How do you hold on to the side of a helix? The site on this target, a response regulator receiver domain-containing protein from Aquimarina, is a mostly helical strip of aromatic and aliphatic side chains, bordered by threonines, an asparagine and lysines. A binder has to cover the oily middle while leaving the polar edges access to water or to hydrogen-bonding partners.

The target sequence: MSRINHTVLIDDNKTTNFLNKYLMLKSKRFKRIEEFINGHTVLERFEKDQSFEPDIIFLDIDMPNINGWELLERFEKLYSKKVKTKIFILSSSINKEYSQVFKPKYFVPEYLIKPLNLTIIEALYHKYHLKS

The starting design, a helical minibinder of 94 residues: MSEERYEEMIQELMEKQFSFLLNYDEKESIDSAVSKFAKIAENIKKEFGVPEEVEKLMVEQIKQFLKFLVGEITFKELKKIINKLMKKIKKLAQ

The two are predicted to dock like this:
């Protein structure tokens, strides 16, 4: 069964990154998983390293140091070239900001509730063809 | 200890916790698993020269992760608890 080659987790909460990585590795659908607690570091990687092309990003929209929506807009500017990365938005809450801010885009197919579970991971894998 | 040395300890702790949780069999009792991790935490304490209280907090962390995995606490509860434990570890280790 093929696995997703490169996944990036962006969340300033280390426990959230730890648990999501645990679930992804337990699913056996993922190979390399990089964790970031700082959105600026991820943007710098995209700008400096032409080989940095993750298959997917899971982005915490509620990060305090950089607005996750602002980070997403900056990714869109970089993404319009040749990057095929899919970005999934993660939030700890369904009801608070969901209906006001989420509008599906080519590169942001879904808004998900933390933590992920194996059922959600399997569904994403099949629905969006996240094979490398 | 220095900030650099502290970050090295936390890096090792997280790596050991992660590997431990990946190999955890949910049929094993939490108490049994905690006892096994206590040996790992003791080794980290000796390597980095931290007080016994820090070791106990490391063991409490793994217990809470295990409670989450078996459904005894929610993700929200786990986040609050781990955040408090990490603050205590940082204060006592430095």

Every structure and binding effect described here is a computed prediction, not a measurement.

At the start, the binder's first helix sets Gln17, Phe18, Leu21 and Leu22 against a patch formed by the target's Phe18, Lys21, Tyr22 and Leu25. (Both chains have a Phe18.) The binder's third helix contributes Phe65, Phe68 and Leu69, and its fourth reaches the end of the site around target Thr15. Each design below is made from the best one so far, the incumbent, and compared with it.

## Design 1: positions 24 and 65

The binder gets glutamate in place of Tyr24 and tryptophan in place of Phe65. Tyr24, in a loop, only grazes target Lys26, while Phe65 rests against target Thr15, Phe18 and Leu19.

The design ranks lower than the start, and neither edit is kept. The model cannot place this binder with confidence, so there are no new contacts to interpret, and the pair alone cannot tell us which edit is responsible.

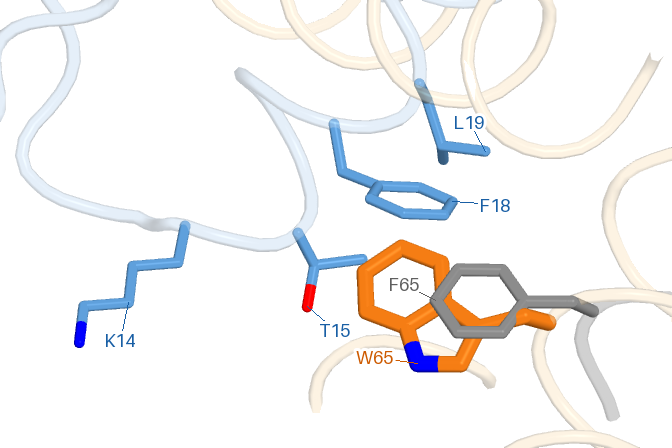
Tryptophan in place of Phe65, laid onto the earlier pose, with the old side chain gray, the new one orange and target Lys14, Thr15, Phe18 and Leu19 blue. In every panel, a dashed line is a polar contact in that particular model; the description keeps to bonds found in a majority of the models.

## Design 2: position 82

On the fourth helix, asparagine goes in place of Ile82, which touches target Thr15.

The ranking hardly moves, and the start remains the incumbent. Asn82 stays against Thr15 and adds a hydrogen bond to it. Threonine carries both a methyl and a hydroxyl, which may be why oily and polar neighbours serve about equally well.

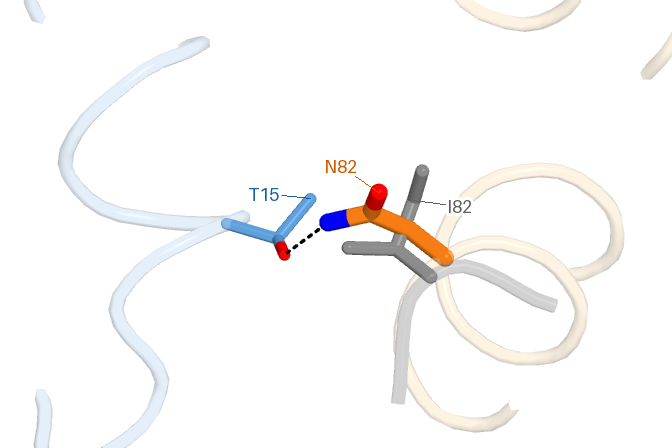
Asparagine in place of Ile82, beside target Thr15.

## Design 3: positions 14 and 18

The first helix takes arginine in place of Met14 and aspartate in place of Phe18. Met14 just brushes target Phe18, whereas the binder's own Phe18 lies across target Phe18, Lys21, Tyr22 and Leu25.

This is a poorer predicted binder, and it is dropped. No reliable pose emerges. A short, charged aspartate is plausibly a poor cover for a largely nonpolar patch, though the arginine could also contribute.

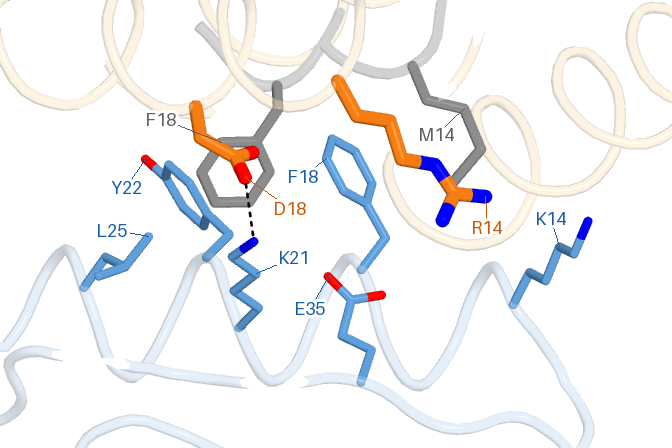
Aspartate in place of Phe18 and arginine in place of Met14, with target Lys14, Phe18, Lys21, Tyr22, Leu25 and Glu35.

## Design 4: position 65

Here the only edit is tryptophan in place of Phe65, the third-helix residue facing target Thr15, Phe18 and Leu19.

The design ranks far higher and becomes the incumbent. Trp65 meets the same target residues, so the likely gain is that its larger indole ring covers them more fully. Elsewhere, binder Phe75 picks up target Thr15, and binder Lys79 no longer sits near the like charge of target Lys114. The comparison also points to Glu24 as the liability in design 1, although the old tyrosine's faint contact does not explain why.

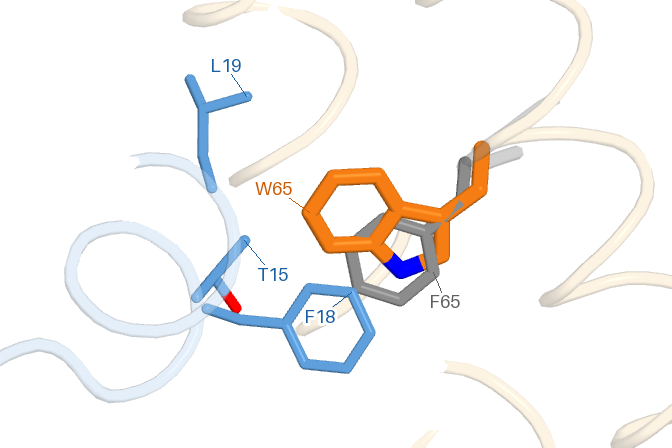
Tryptophan in place of Phe65, with target Thr15, Phe18 and Leu19.

## Design 5: positions 11 and 79

With Trp65 carried forward, this design has lysine in place of Gln11 and glutamate in place of Lys79. Gln11, on the first helix, has no lasting contact with the target. Lys79, on the fourth, leans on target Thr15.

Predicted binding is about the same, so the incumbent stays. Lys11 remains out of contact, Glu79 hydrogen-bonds to target Asn13, and binder Gln17 meets target Phe18. A hydrogen bond at the rim competes with water, which may limit its worth.

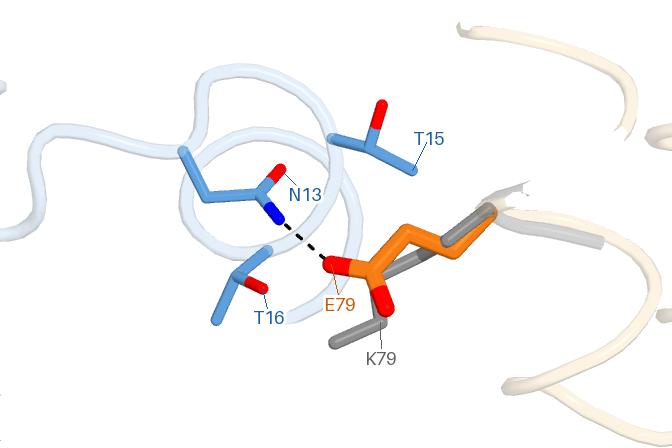
Glutamate in place of Lys79, near target Asn13, Thr15 and Thr16.

## Design 6: positions 65 and 79

Next come methionine in place of Trp65 and serine in place of Lys79. Both old residues touch target Thr15, and the tryptophan also covers target Phe18 and Leu19.

By the model, this design is far less likely to bind, and it has no dependable pose. Methionine is hydrophobic but lacks a broad, rigid face. Losing the indole is the probable cause, though the serine's share cannot be separated out.

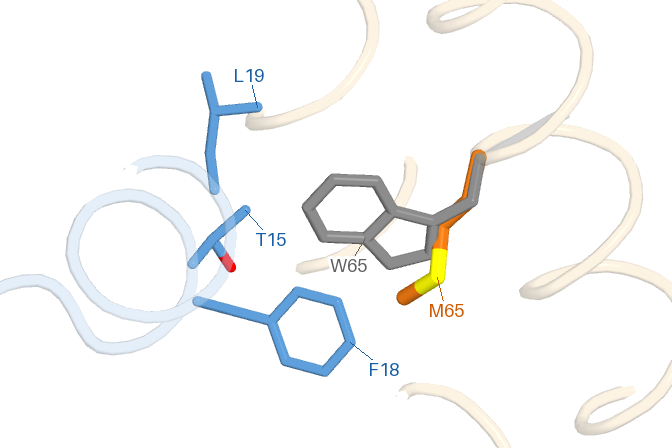
Methionine in place of Trp65, laid onto the earlier pose beside target Thr15, Phe18 and Leu19.

## Design 7: position 65

A single edit puts glutamine in place of Trp65, opposite target Thr15, Phe18 and Leu19.

The result ranks far lower, and Trp65 stays. The model finds no convincing placement, but this time the loss belongs to one position. A smaller, polar amide presumably cannot replace a large ring against phenylalanine and leucine.

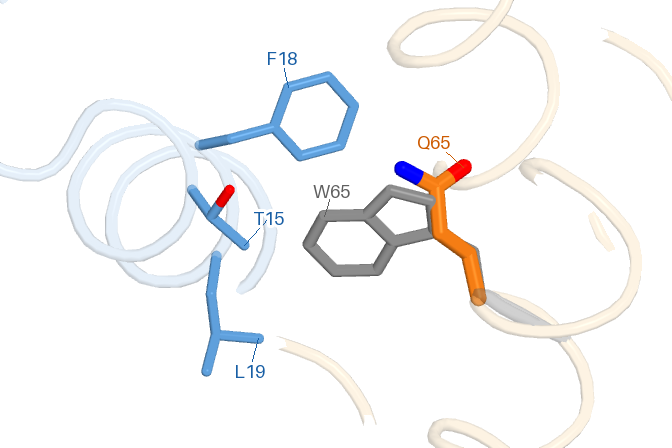
Glutamine in place of Trp65, overlaid on the earlier pose with target Thr15, Phe18 and Leu19.

## Design 8: position 22

The first helix receives arginine in place of Leu22, which in the incumbent lies against target Tyr22, Leu25 and Lys26.

It is a far poorer predicted binder and is set aside. Without a trustworthy pose, the reason has to come from chemistry: arginine would bring a bulky positive group to a mostly oily spot next to a target lysine.

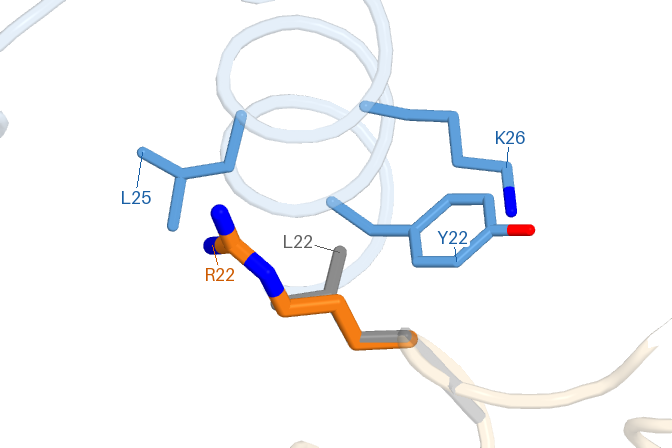
Arginine in place of Leu22, laid onto the earlier pose with target Tyr22, Leu25 and Lys26.

## Design 9: positions 50 and 59

This design carries leucine in place of Val50, in a loop, and isoleucine in place of Val59, on the third helix. Neither valine is in regular contact with the target.

The pair ranks lower, and both valines stay. The new residues do not engage the target either, so contacts do not explain the result. The added bulk may disturb the binder's own packing.

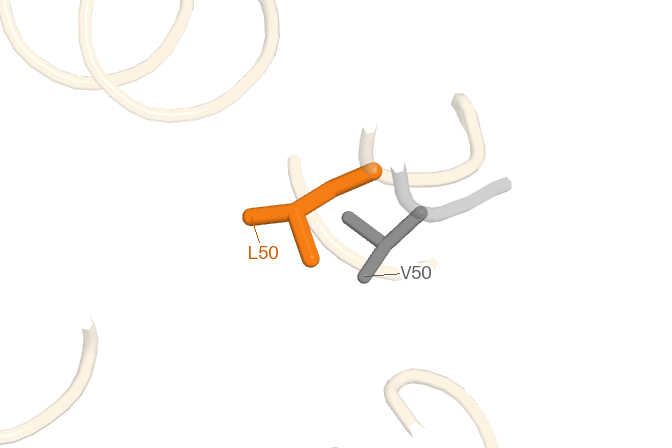
Leucine in place of Val50, with no target residue close enough to draw.

## Design 10: position 69

Valine goes in place of Leu69, a third-helix residue that sits against target Tyr22.

The model rates this design less likely to bind, so Leu69 is retained. Val69 still reaches the tyrosine, but its shorter side chain may fit less snugly. Valine also branches close to the backbone, which generally suits a helix less well.

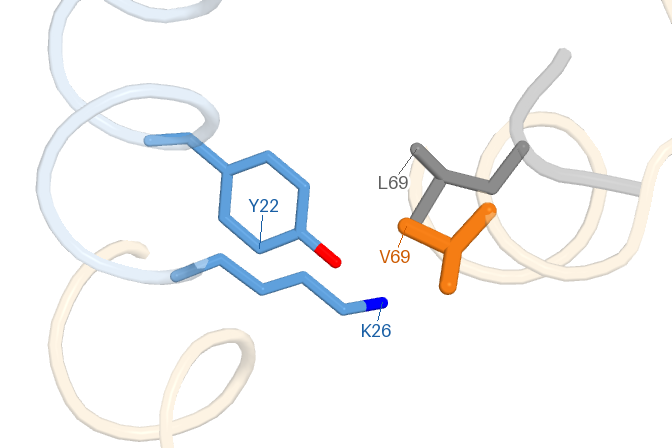
Valine in place of Leu69, with target Tyr22 and Lys26.

## Design 11: position 21

The edit is tryptophan in place of Leu21, which in the incumbent reaches from the first helix to target Phe18.

This design ranks far lower, even though Trp21 touches target Leu19 and Tyr22 as well as Phe18. Touching more need not mean fitting better. The indole probably crowds a space at the centre of the interface that leucine already fills.

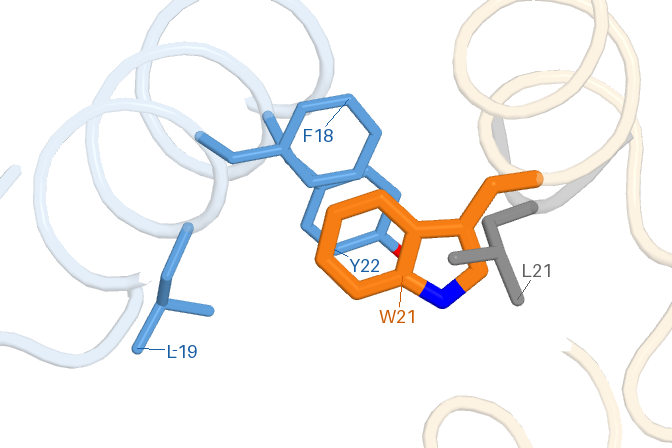
Tryptophan in place of Leu21, among target Phe18, Leu19 and Tyr22.

## Design 12: position 21 again

Now it is phenylalanine in place of Leu21, the same neighbour of target Phe18.

The outcome is a poorer predicted binder, though the drop is smaller than with tryptophan. Phe21 contacts target Phe18 and Tyr22. The penalty grows with ring size, which suggests limited room here, and the incumbent keeps its leucine.

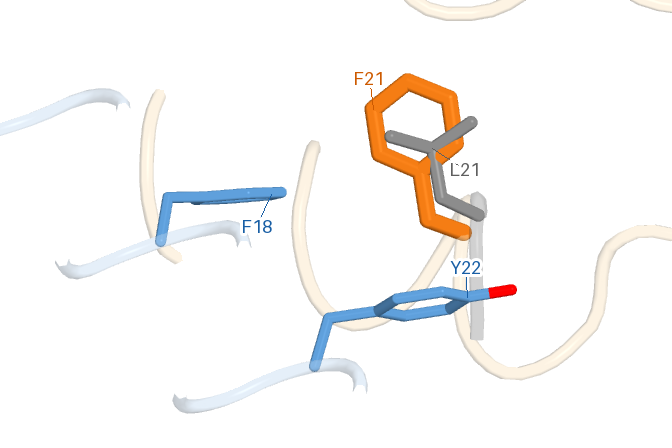
Phenylalanine in place of Leu21, beside target Phe18 and Tyr22.

## Design 13: positions 18 and 79

The binder takes methionine in place of Phe18 and glutamate in place of Lys79. The old ring spans target Phe18, Lys21, Tyr22 and Leu25, and the lysine touches target Thr15.

The design ranks higher, and both edits pass into the new incumbent. Met18 keeps the ring's partners, Glu79 hydrogen-bonds to target Asn13, and binder Met14 and Gln17 settle against target Phe18. A flexible methionine may let the first helix seat more comfortably. Glu79 brought no evident gain in design 5, which hints that Met18 matters more, but neither edit is tested alone.

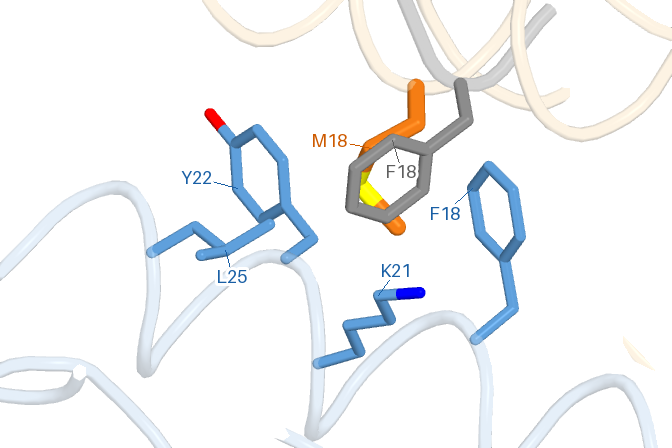
Methionine in place of binder Phe18, with target Phe18, Lys21, Tyr22 and Leu25.

## Design 14: positions 22 and 65

This design combines arginine in place of Leu22 with histidine in place of Trp65. The leucine contacts target Tyr22, Leu25 and Lys26, and the tryptophan covers target Thr15, Phe18 and Leu19.

It is far less likely to bind, by the model. Arg22 keeps Tyr22 and Leu25 but loses Lys26, His65 holds only Phe18, and binder Phe75 leaves target Thr15. New contacts appear, from binder Met14, Leu78 and Glu79 to target Lys14, Leu19 and Thr16 respectively, without making up the difference. Given designs 7 and 8, both edits probably hurt.

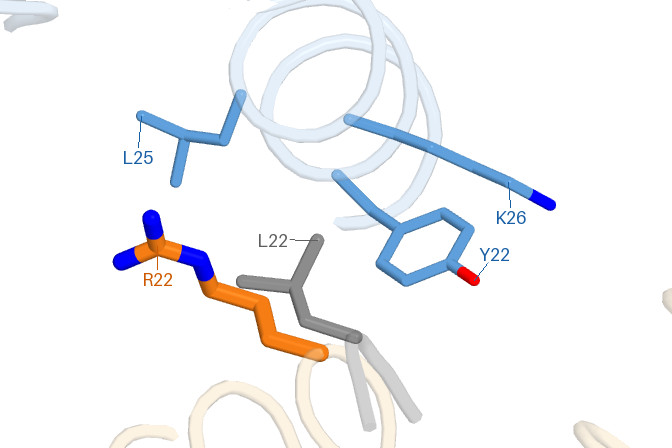
Arginine in place of Leu22, near target Tyr22, Leu25 and Lys26.

## Design 15: positions 18 and 79 again

The edits are leucine in place of Met18 and glutamine in place of Glu79. Met18 lies over target Phe18, Lys21, Tyr22 and Leu25, and Glu79 hydrogen-bonds to target Asn13.

The design ranks about level with the incumbent, which stays. Leu18 covers the same patch, while Gln79 bonds to target Thr16 instead. It seems that either aliphatic side chain can serve at position 18, and that position 79 need not be negative.

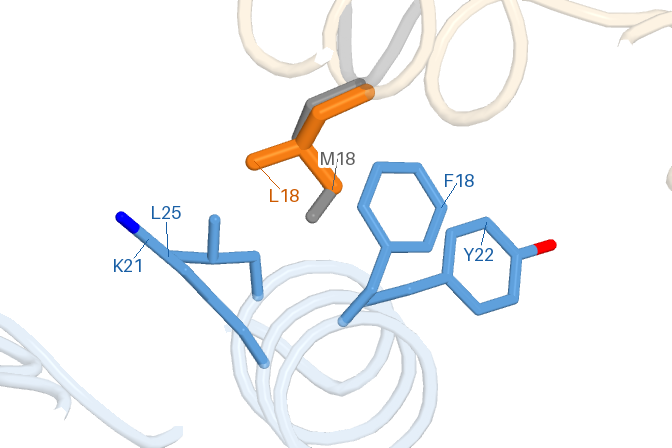
Leucine in place of Met18, facing target Phe18, Lys21, Tyr22 and Leu25.

## Design 16: positions 18 and 69

Here the binder has serine in place of Met18 and phenylalanine in place of Leu69. Both old residues touch target Tyr22, and the methionine also reaches target Phe18, Lys21 and Leu25.

The model makes this a poorer binder, and it is not kept. Ser18 retains only target Phe18, while Phe69 meets target Leu19 as well as Tyr22. The small serine likely leaves oily surface uncovered, but crowding by the new ring cannot be excluded.

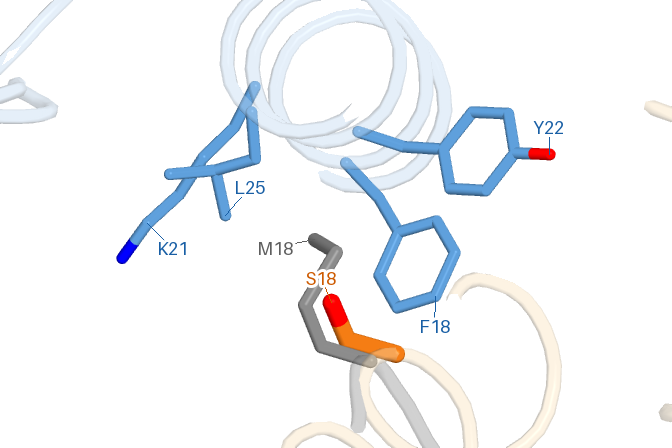
Serine in place of Met18, with target Phe18, Lys21, Tyr22 and Leu25.

## Design 17: positions 75 and 79

The fourth helix gets tryptophan in place of Phe75 and asparagine in place of Glu79. Phe75 sits among target Thr15, Thr16, Leu19 and Pro115, and Glu79 bonds to target Asn13.

There is little change in rank, and the incumbent holds. Both new residues keep those contacts, while binder Ile82 gains a contact with target Thr15 and binder Asn83 a hydrogen bond to it. Position 75 appears to have room for a larger ring without much to gain from one.

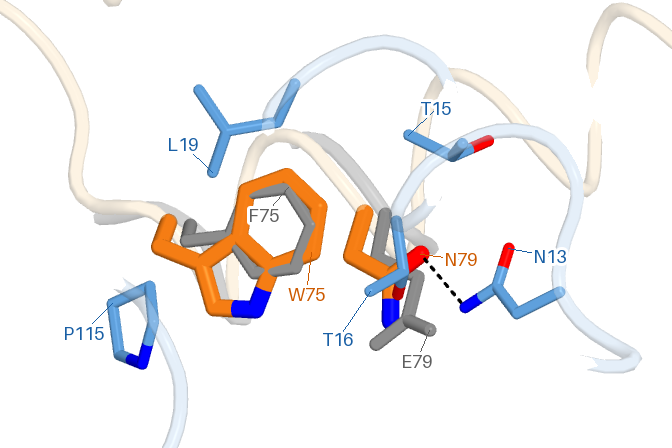
Tryptophan in place of Phe75 and asparagine in place of Glu79, with target Asn13, Thr15, Thr16, Leu19 and Pro115.

## Design 18: position 22

Valine goes in place of Leu22, next to target Tyr22, Leu25 and Lys26.

By the model, the design is about as likely to bind as the incumbent, so Leu22 remains. Val22 stays against Tyr22 and Leu25, and both it and binder Tyr24 form backbone hydrogen bonds with Lys26. Set beside the arginine result, this suggests that nonpolar character matters more here than exact length.

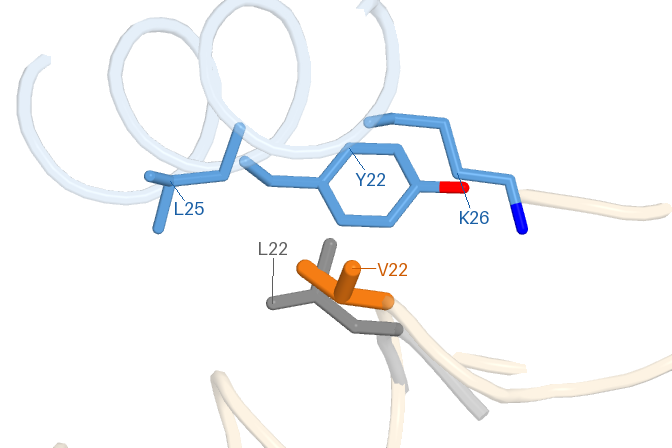
Valine in place of Leu22, with target Tyr22, Leu25 and Lys26.

## Design 19: position 82

Asparagine in place of Ile82 returns, now in a binder whose isoleucine only skims target Thr15.

The ranking is essentially unchanged, and the edit is not adopted. Asn82 hydrogen-bonds to Thr15 as it did in design 2, perhaps merely replacing a bond to water.

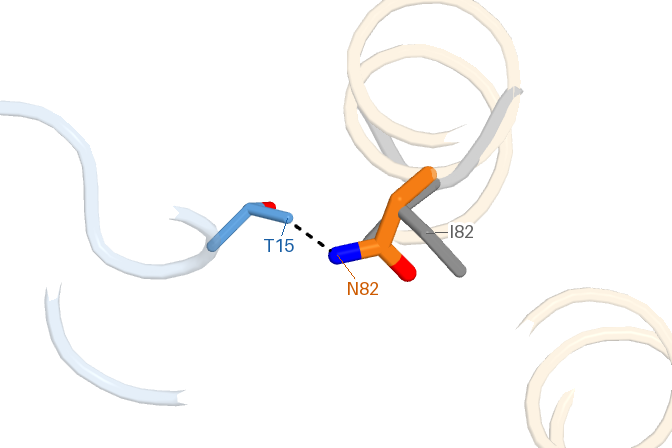
Asparagine in place of Ile82, next to target Thr15.

## What the target wants

The best design overall is design 13, a far better predicted binder than the start, with a confidently modelled interface. It has methionine in place of Phe18, tryptophan in place of Phe65 and glutamate in place of Lys79.

Its sequence: MSEERYEEMIQELMEKQMSFLLNYDEKESIDSAVSKFAKIAENIKKEFGVPEEVEKLMVEQIKQWLKFLVGEITFKELEKIINKLMKKIKKLAQ

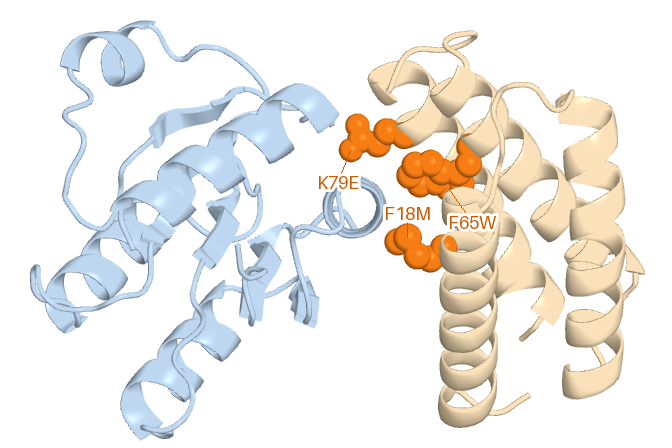
The final complex, with the target pale blue, the binder pale orange and the side chains that differ from the start as orange spheres.

Above all, the predictions favor a broad aromatic face at binder position 65, over target Thr15, Phe18 and Leu19. Tryptophan there is the only edit that raises the rank on its own, and every design that gives it up ranks far lower.

Around that anchor, they favor medium-sized nonpolar side chains against the target's Phe18, Tyr22 and Leu25: methionine or leucine at binder position 18, leucine at 21 and 69, and leucine or valine at 22. Phenylalanine or tryptophan at 75 covers the end of the site by target Pro115. Binder Met14, Gln17 and Phe68 complete the interface, though none is varied alone. At the rim, position 79 accepts glutamate, glutamine or asparagine in the combinations tried, and an added hydrogen bond from position 82 brings no clear predicted gain.

The model disfavors aromatic rings at binder position 21, arginine at 22, valine at 69 and, alongside Trp65, glutamate at 24. Paired edits give weaker warnings against small polar or charged residues at 18 and extra bulk at 50 and 59. On this target, the predictions reward a nonpolar surface whose side chains are each sized to their spot.